Changing a nanobody against the CRISPR-associated protein Csx3

The target was bacterial Csx3, possibly a single domain of it, with this sequence: MQNKIEIDLSNIFKTISCTNAKLSDLDQYIDMVLEQAGEGNEITLTGAAPIWLYLKIAHALHGKAKRLLYSAPGQGISDFEVFNHDPN

The starting binder was a nanobody (VHH) of 125 residues: QVQLVESGGGLVQAGGSLRLSCAASGRTDSIYIHGWFRQAPGKEREFVAAILFGSDKTYYADSVKGRFTISRDNAKNTVYLQMNSLKPEDTAVYYCAAFTPMITRDSSGDNQIYWGQGTQVTVSS

Predicted starting complex, target first:
Amino acid sequence: MQNKIEIDLSNIFKTISCTNAKLSDLDQYIDMVLEQAGEGNEITLTGAAPIWLYLKIAHALHGKAKRLLYSAPGQGISDFEVFNHDPN
Amino acid sequence: QVQLVESGGGLVQAGGSLRLSCAASGRTDSIYIHGWFRQAPGKEREFVAAILFGSDKTYYADSVKGRFTISRDNAKNTVYLQMNSLKPEDTAVYYCAAFTPMITRDSSGDNQIYWGQGTQVTVSS
């Protein structure tokens, strides 16, 4: 059974780097996200974070997650699928 | 669902050493990252060190690299921060944190991050 996991990127970088995400900490952010995401799960990314962090994290998850979604609940947008390795 | 208790803080002279402990209880099998953070008076909380439980990889802030070591004892559900070559600028309240997965977006009150109450470390010159 795959899990459905939500990862708030603002929690990741604010916890590690205080107020702003730093490109020099990127490998640490990736490792933290991959540790939480596991393998073969459905991952929803959310949180106020730089575009470059979203791009790098989505790329790193491509080989690990079964399905990746983006959620922006405060923006009036439904969750949308970034990729799905097991589409119907 | 996870409780964290820090210990081992105190007063030490510059150049000295302290070892902080963070004992975890509750749903400790769900923890995938432990970290240490610190906050000096009038400053924002800053990252100190983390250990990833799956890979055993460790990470350190640049300001402590080479002086501090994070480690764990799974039998005791305890994570340690060995602090060597302490400097007055290391003076802060040190907080232990545990990261647990949020399996669903169900708002049952689960947190992804649990914090301890903190332990004071004071380094005199």

Residues are numbered sequentially along each chain, without an antibody numbering scheme. The site on the target had a helical part, including N11, T15, I16, Q28, D31, M32, E35 and Q36, and a strand running from N3 to D8. The binder met the helices with CDR1, CDR2, CDR3 and some framework residues, while CDR3 also lay along the strand. All structures and binding effects here were computed and would need experiments to confirm them. Each candidate was made from the best design so far, called the incumbent, and compared with it.

The first candidate was K57->R/F99->S. In the binder's CDR2, K57 formed a salt bridge with target D31, and in CDR3, F99 packed against target T15 and M32. The predictions read this pair as a loss for binding. The candidate could not be placed reliably on the target. Arginine kept the positive charge while serine gave up a large hydrophobic ring, so F99->S was the likelier cause, although the two changes were not separated.

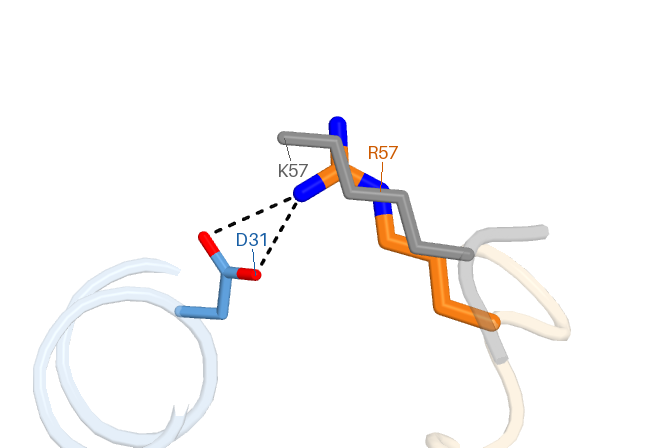
The K57->R change beside target D31, with the old side chain in gray, the new one in orange and target residues in blue. The close-ups each come from a single predicted structure, whose polar contacts are dashed; the text follows the consensus of the predictions, so the two can differ.

Next came L52->W/T104->R. The binder's L52, in CDR2, rested on target D31 and E35, and T104, in CDR3, was hydrogen-bonded backbone to backbone with target K4. For the binder carrying both changes, the modelled association was disfavored relative to the incumbent. No dependable binding geometry emerged. Tryptophan may have crowded the helix, or arginine may have sat poorly near the like-charged K4.

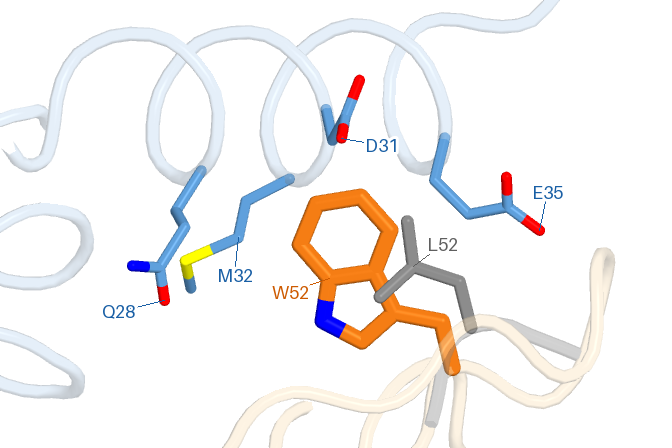
The L52->W change with target Q28, D31, M32 and E35.

K57->F put an aromatic ring in place of the binder lysine that paired with target D31. This pushed predicted binding downward. The position of the binder became uncertain. Phenylalanine cannot form a salt bridge, which suggested that the aspartate needed its positive partner.

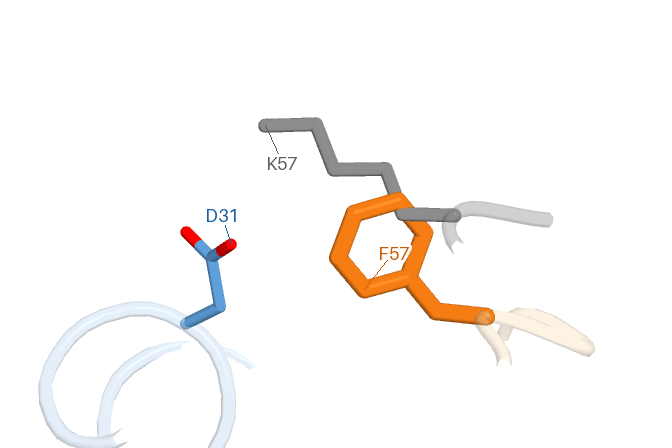
The K57->F change next to target D31.

L52->S shortened the binder leucine that lay against target D31 and E35. In terms of predicted binding, it was a large step backward from the incumbent. The model found no convincing way to dock it. Even acidic residues have nonpolar carbons near the backbone that a leucine can cover, and the small, polar serine probably left that stretch of helix unfilled.

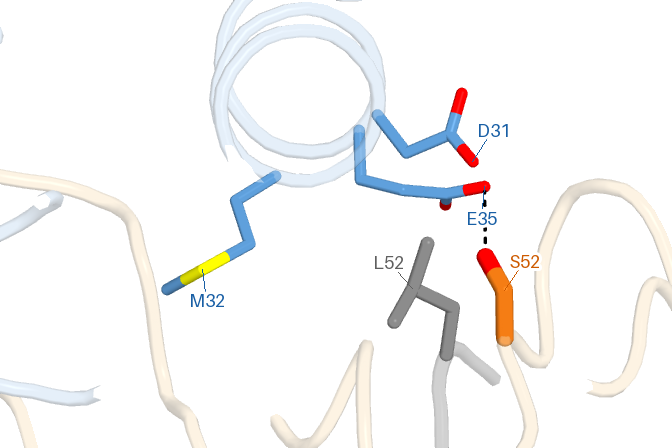
The L52->S change with target D31, M32 and E35.

Y32->N/F53->V replaced two aromatic residues of the binder. Y32, in CDR1, packed on target E35 and Q36 and hydrogen-bonded to Q36, while F53, in CDR2, only grazed E35. Together the changes were expected to raise affinity greatly, and this candidate became the incumbent. N32 hydrogen-bonded to the backbone of E35 and packed against that residue, V53 still made only light contact, and binder P101 gained packing on target I5. Smaller side chains may have let the loops settle more comfortably, but neither change could take the credit alone.

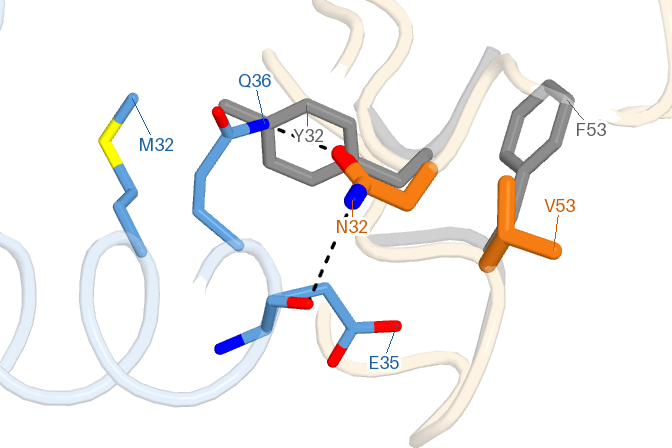
The Y32->N/F53->V changes with target M32, E35 and Q36.

G54->I added a side chain at a CDR2 position that had met target E35 only through a backbone hydrogen bond. In the predictions, this variant looked like a better binder than the incumbent, and it was carried forward. I54 kept the bond and also packed on E35. Binder S55 now hydrogen-bonded to E35 through both backbone and side chain, and binder K57 packed on target D31. Replacing a flexible glycine probably steadied the loop around the glutamate while adding contact surface.

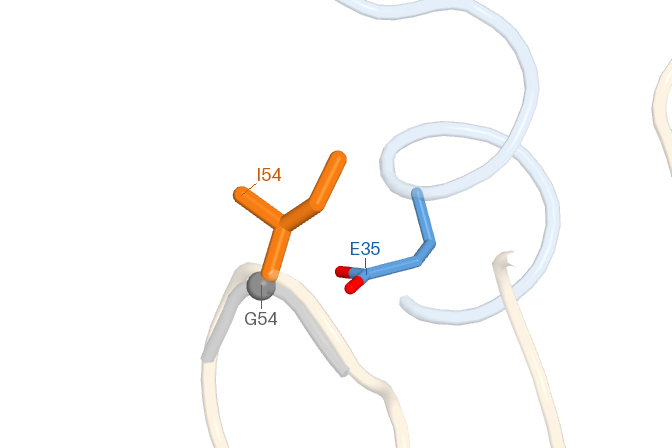
The G54->I change beside target E35.

S55->G removed the side chain of the binder serine that had just made those hydrogen bonds to target E35. The computed result was a loss for binding. G55 held no lasting contact with the target, and binder K57 lost its packing on D31. Since even the backbone bond disappeared, glycine likely loosened this part of CDR2.

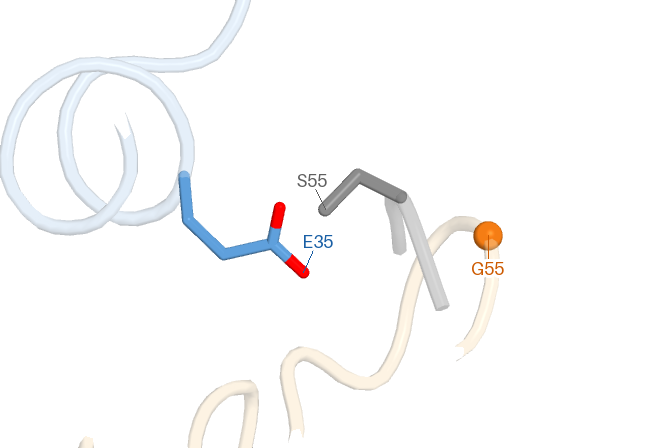
The S55->G change beside target E35.

S55->L exchanged the same serine, with its two kinds of bond to target E35, for a hydrophobic residue. For the binder carrying it, the predicted association was on par with the incumbent, which stayed in place. L55 kept the backbone bond and packed on target D31 and E35. Packing apparently made up for the missing hydroxyl. Taken with the glycine result, this suggested that the position needed a side chain, though not necessarily a polar one.

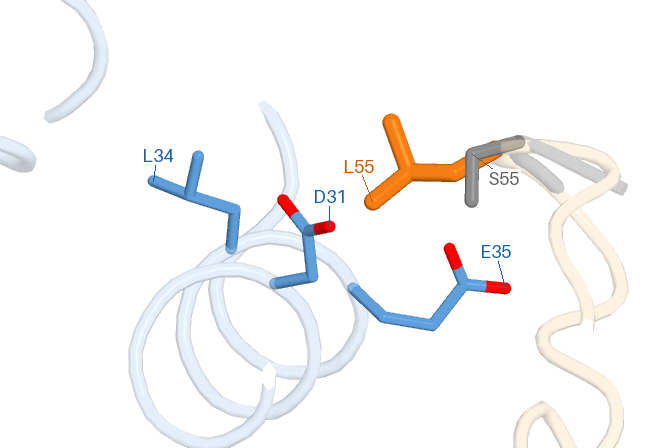
The S55->L change with target D31, L34 and E35.

I54->Y enlarged the binder residue that packed on target E35 and bonded to it through the backbone. Basically, it moved predicted binding nowhere, and isoleucine was retained. Y54 made the same contacts. Elsewhere, binder N32 gained a hydrogen bond and packing with target Q36, and binder Y59 bonded to the backbone of target D27, while binder I113 came away from target T15. Either large side chain seemed able to supply what glycine had lacked.

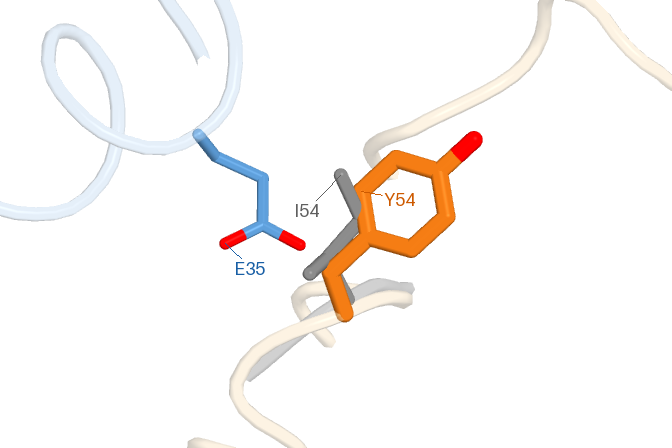
The I54->Y change beside target E35.

I33->S altered a CDR1 residue of the binder that packed on target M32 and E35. For modelled binding, this was a step back from the incumbent. S33 scarcely reached M32, the side-chain bond from binder S55 to E35 vanished, and binder K57 no longer packed on D31. New contacts from binder N32 and Q112 to target Q36 did not make up the difference. The methionine probably needed a hydrophobic neighbor large enough to cover it.

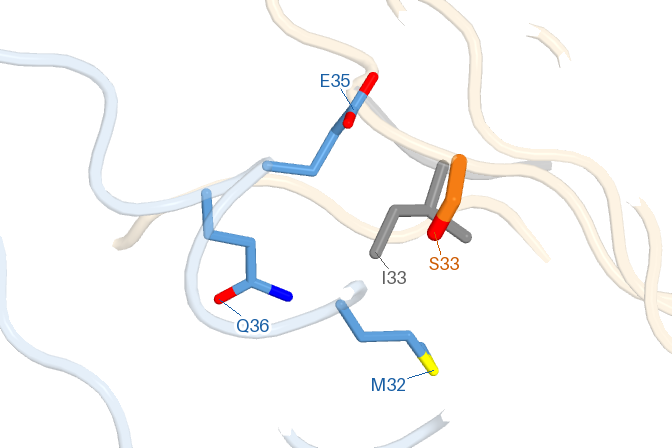
The I33->S change with target M32, E35 and Q36.

L52->K/Q112->N changed the binder leucine lying on target D31 and E35, along with a CDR3 glutamine that hydrogen-bonded to target N11. The pair was expected to lower affinity sharply. No trustworthy complex was obtained. A lysine near two acids might seem attractive, but it may have fitted poorly into a space suited to leucine. The shorter asparagine may also have fallen short of N11, so the cause remained shared or unresolved.

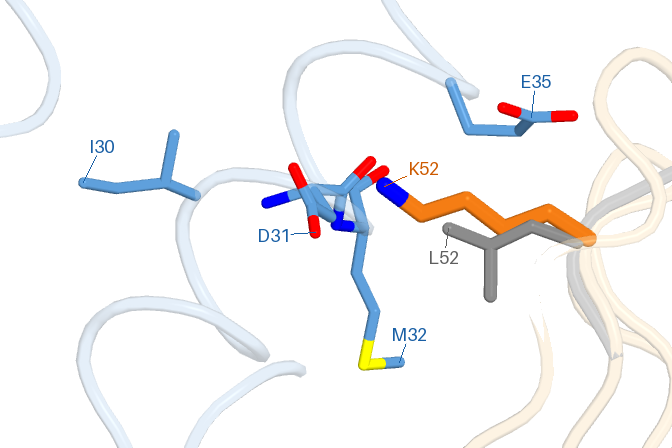
The L52->K change with target I30, D31, M32 and E35, shown with the variant superimposed on the earlier design's pose.

Y59->N replaced a CDR2 tyrosine that packed on target Q28 and D31 and hydrogen-bonded to D31. The modelled variant looked like a worse binder than the incumbent. N59 touched only Q28. The binder also lost packing from F47 to Q28, from K57 to D31 and from P101 to I5. Asparagine can donate hydrogen bonds, but it presumably lacked the reach and broad surface of the tyrosine.

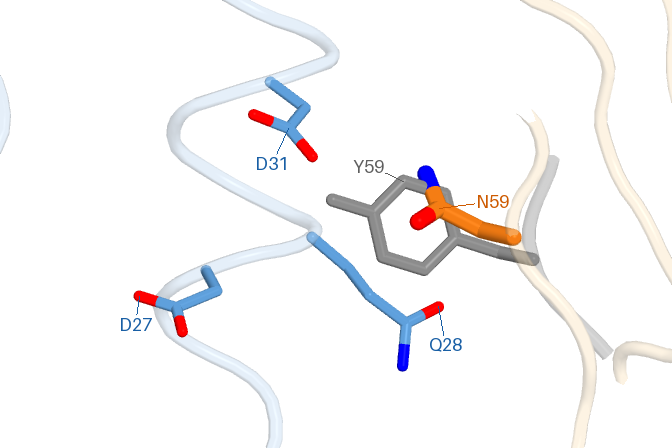
The Y59->N change with target D27, Q28 and D31.

N32->S shortened the CDR1 asparagine that hydrogen-bonded to the backbone of target E35. By the computed comparison, this was a loss for binding. S32 packed on target E35 and Q36 without that bond, and binder P101 lost its contact with target I5. The amide of asparagine likely reached a backbone partner that the shorter hydroxyl could not.

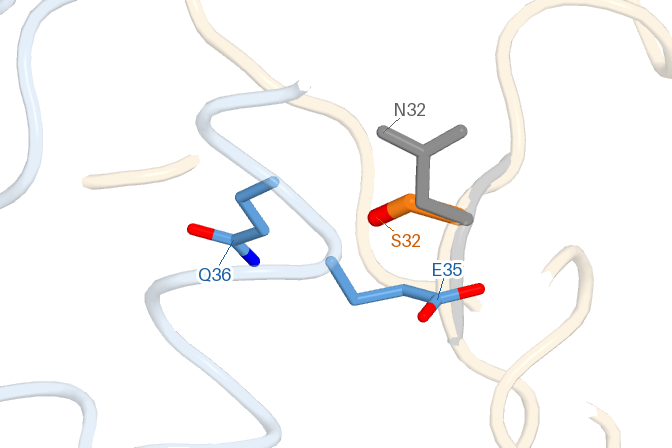
The N32->S change with target E35 and Q36.

L52->H/S55->H introduced two histidines into CDR2, where leucine had packed on target D31 and E35 and serine had hydrogen-bonded to E35. For this binder, the predicted association was strongly disfavored relative to the incumbent. Its placement on the target was too uncertain to assign contacts. Position 55 had tolerated a larger residue, whereas position 52 had fared badly without leucine, so suspicion fell on L52->H, though the pair could not establish that.

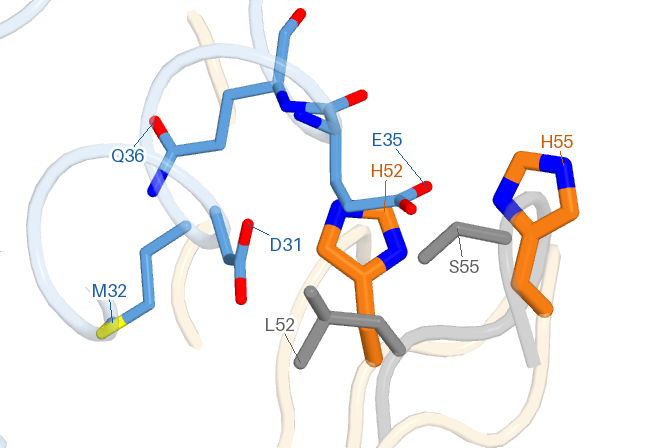
The L52->H/S55->H changes with target D31, M32, E35 and Q36.

I113->M swapped a branched CDR3 residue, which packed on target T15, for a more flexible one. This drove computed binding downward. M113 only brushed T15, and binder P101 lost its packing on target I5. The T15 contact had already disappeared without penalty in the I54->Y candidate, so its weakening was an incomplete explanation. Isoleucine may also have helped hold the shape of CDR3.

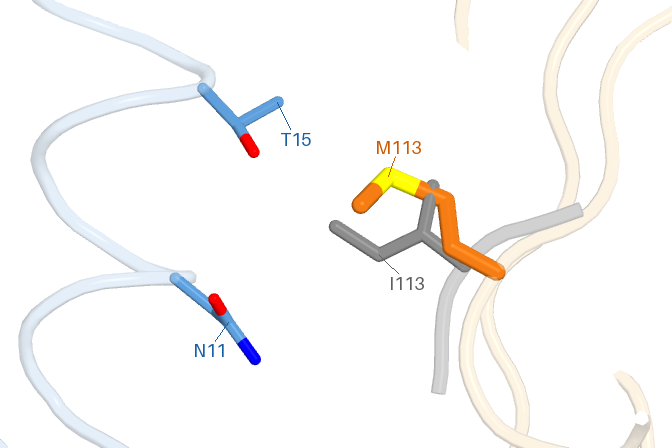
The I113->M change with target N11 and T15.

M102->V changed a CDR3 residue that packed on target E6 and shared a backbone-to-backbone hydrogen bond with it. In terms of predicted binding, it was an improvement, and it became the incumbent. V102 kept the backbone bond but gave up the packing. Binder Q112 gained a bond to the backbone of target D8 and packing on N11, and binder N32 bonded to target Q36, while binder I113 left T15. Valine, branched at its beta carbon, favors an extended backbone and may have helped CDR3 pair with the target strand.

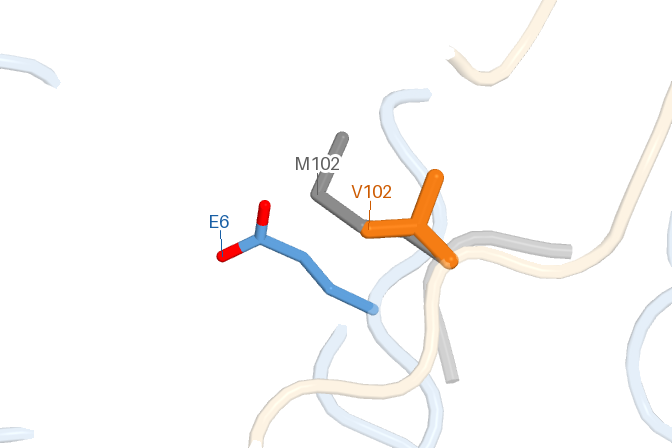
The M102->V change beside target E6.

V53->A trimmed a CDR2 residue whose backbone by now hydrogen-bonded to target E35. The change was expected to lower affinity. A53 kept that bond, and binder I113 regained target T15, but binder N32 lost its bond to target Q36. The direct contacts did not explain the result, and valine may have served mainly to support the neighboring loops.

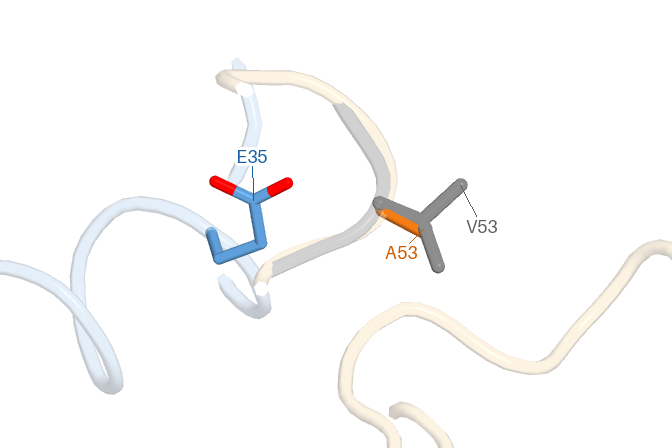
The V53->A change beside target E35.

N32->S/L52->N touched both CDR1 and CDR2. Binder N32 packed on target E35 and hydrogen-bonded to its backbone and to Q36, while L52 packed on target D31, M32 and E35. The variant looked like a far worse binder in the predictions. It gave no credible bound arrangement. N32->S alone had cost less in an earlier incumbent, which suggested an added penalty from placing a polar amide where leucine had been.

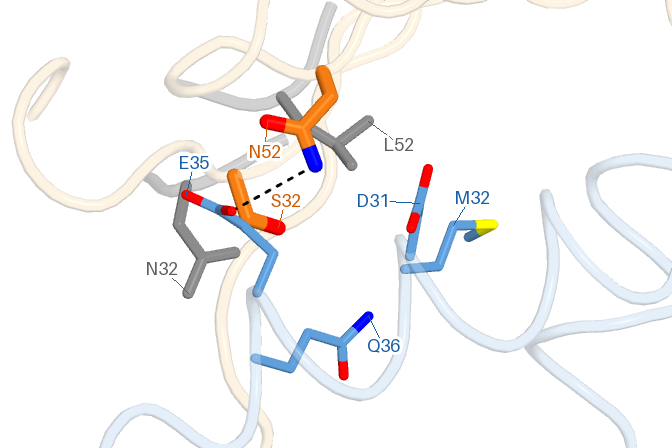
The N32->S/L52->N changes with target D31, M32, E35 and Q36.

I54->Y was then tried in the incumbent containing V102, where binder I54 still packed on target E35 and bonded to it through the backbone. As modelled, it was a non-event for binding, and the incumbent stood. Tyrosine reproduced both interactions, which again suggested that the extra ring offered nothing beyond isoleucine.

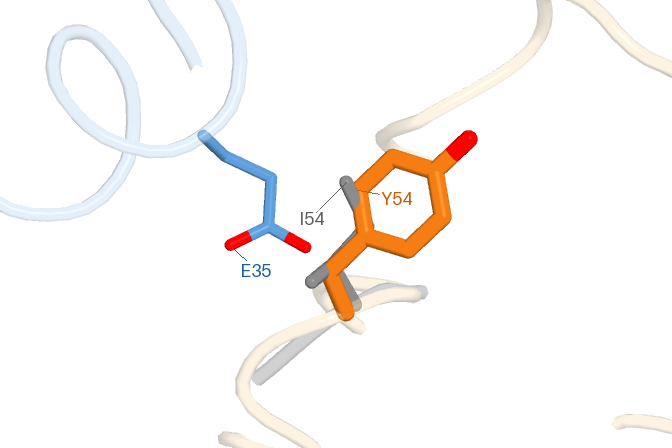
The I54->Y change with target E35.

The best design overall carried Y32->N/F53->V/G54->I/M102->V. It was predicted to bind far better than the start, with a confidently modelled interface. Its sequence was: QVQLVESGGGLVQAGGSLRLSCAASGRTDSINIHGWFRQAPGKEREFVAAILVISDKTYYADSVKGRFTISRDNAKNTVYLQMNSLKPEDTAVYYCAAFTPVITRDSSGDNQIYWGQGTQVTVSS

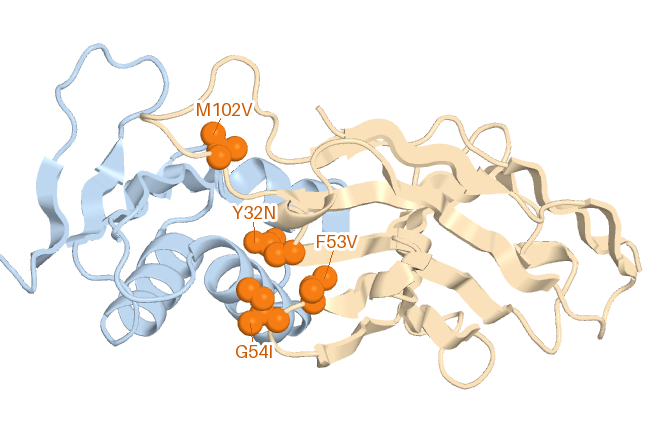
The whole final complex, with the target in pale blue, the binder in pale orange and the side chains that differ from the start as orange spheres.

Against this target, the predictions favored a close grip on the helix bearing D31, M32 and E35. On the binder, that meant hydrophobic packing from L52 and I33, a positive charge at 57 for D31, and a tyrosine at 59 to reach both Q28 and D31. Target E35 was held by the backbone of binder residues 53 to 55 and by N32. The predictions preferred asparagine to serine at 32 and valine to alanine at 53, and accepted isoleucine or tyrosine at 54 and serine or leucine at 55.

Along the target strand, the models favored backbone pairing from binder positions 102 and 104, with valine preferred to methionine at 102. Near target N11 and T15, they preferred isoleucine to methionine at binder position 113, while F99 and Q112 made contacts that were never tested singly. They disfavored glycine at 54 or 55, shrinking the side chains at 33 or 59, and an aromatic ring in place of the charge at 57. Above all, every candidate that replaced L52 was predicted to bind worse, although only serine was tried there on its own.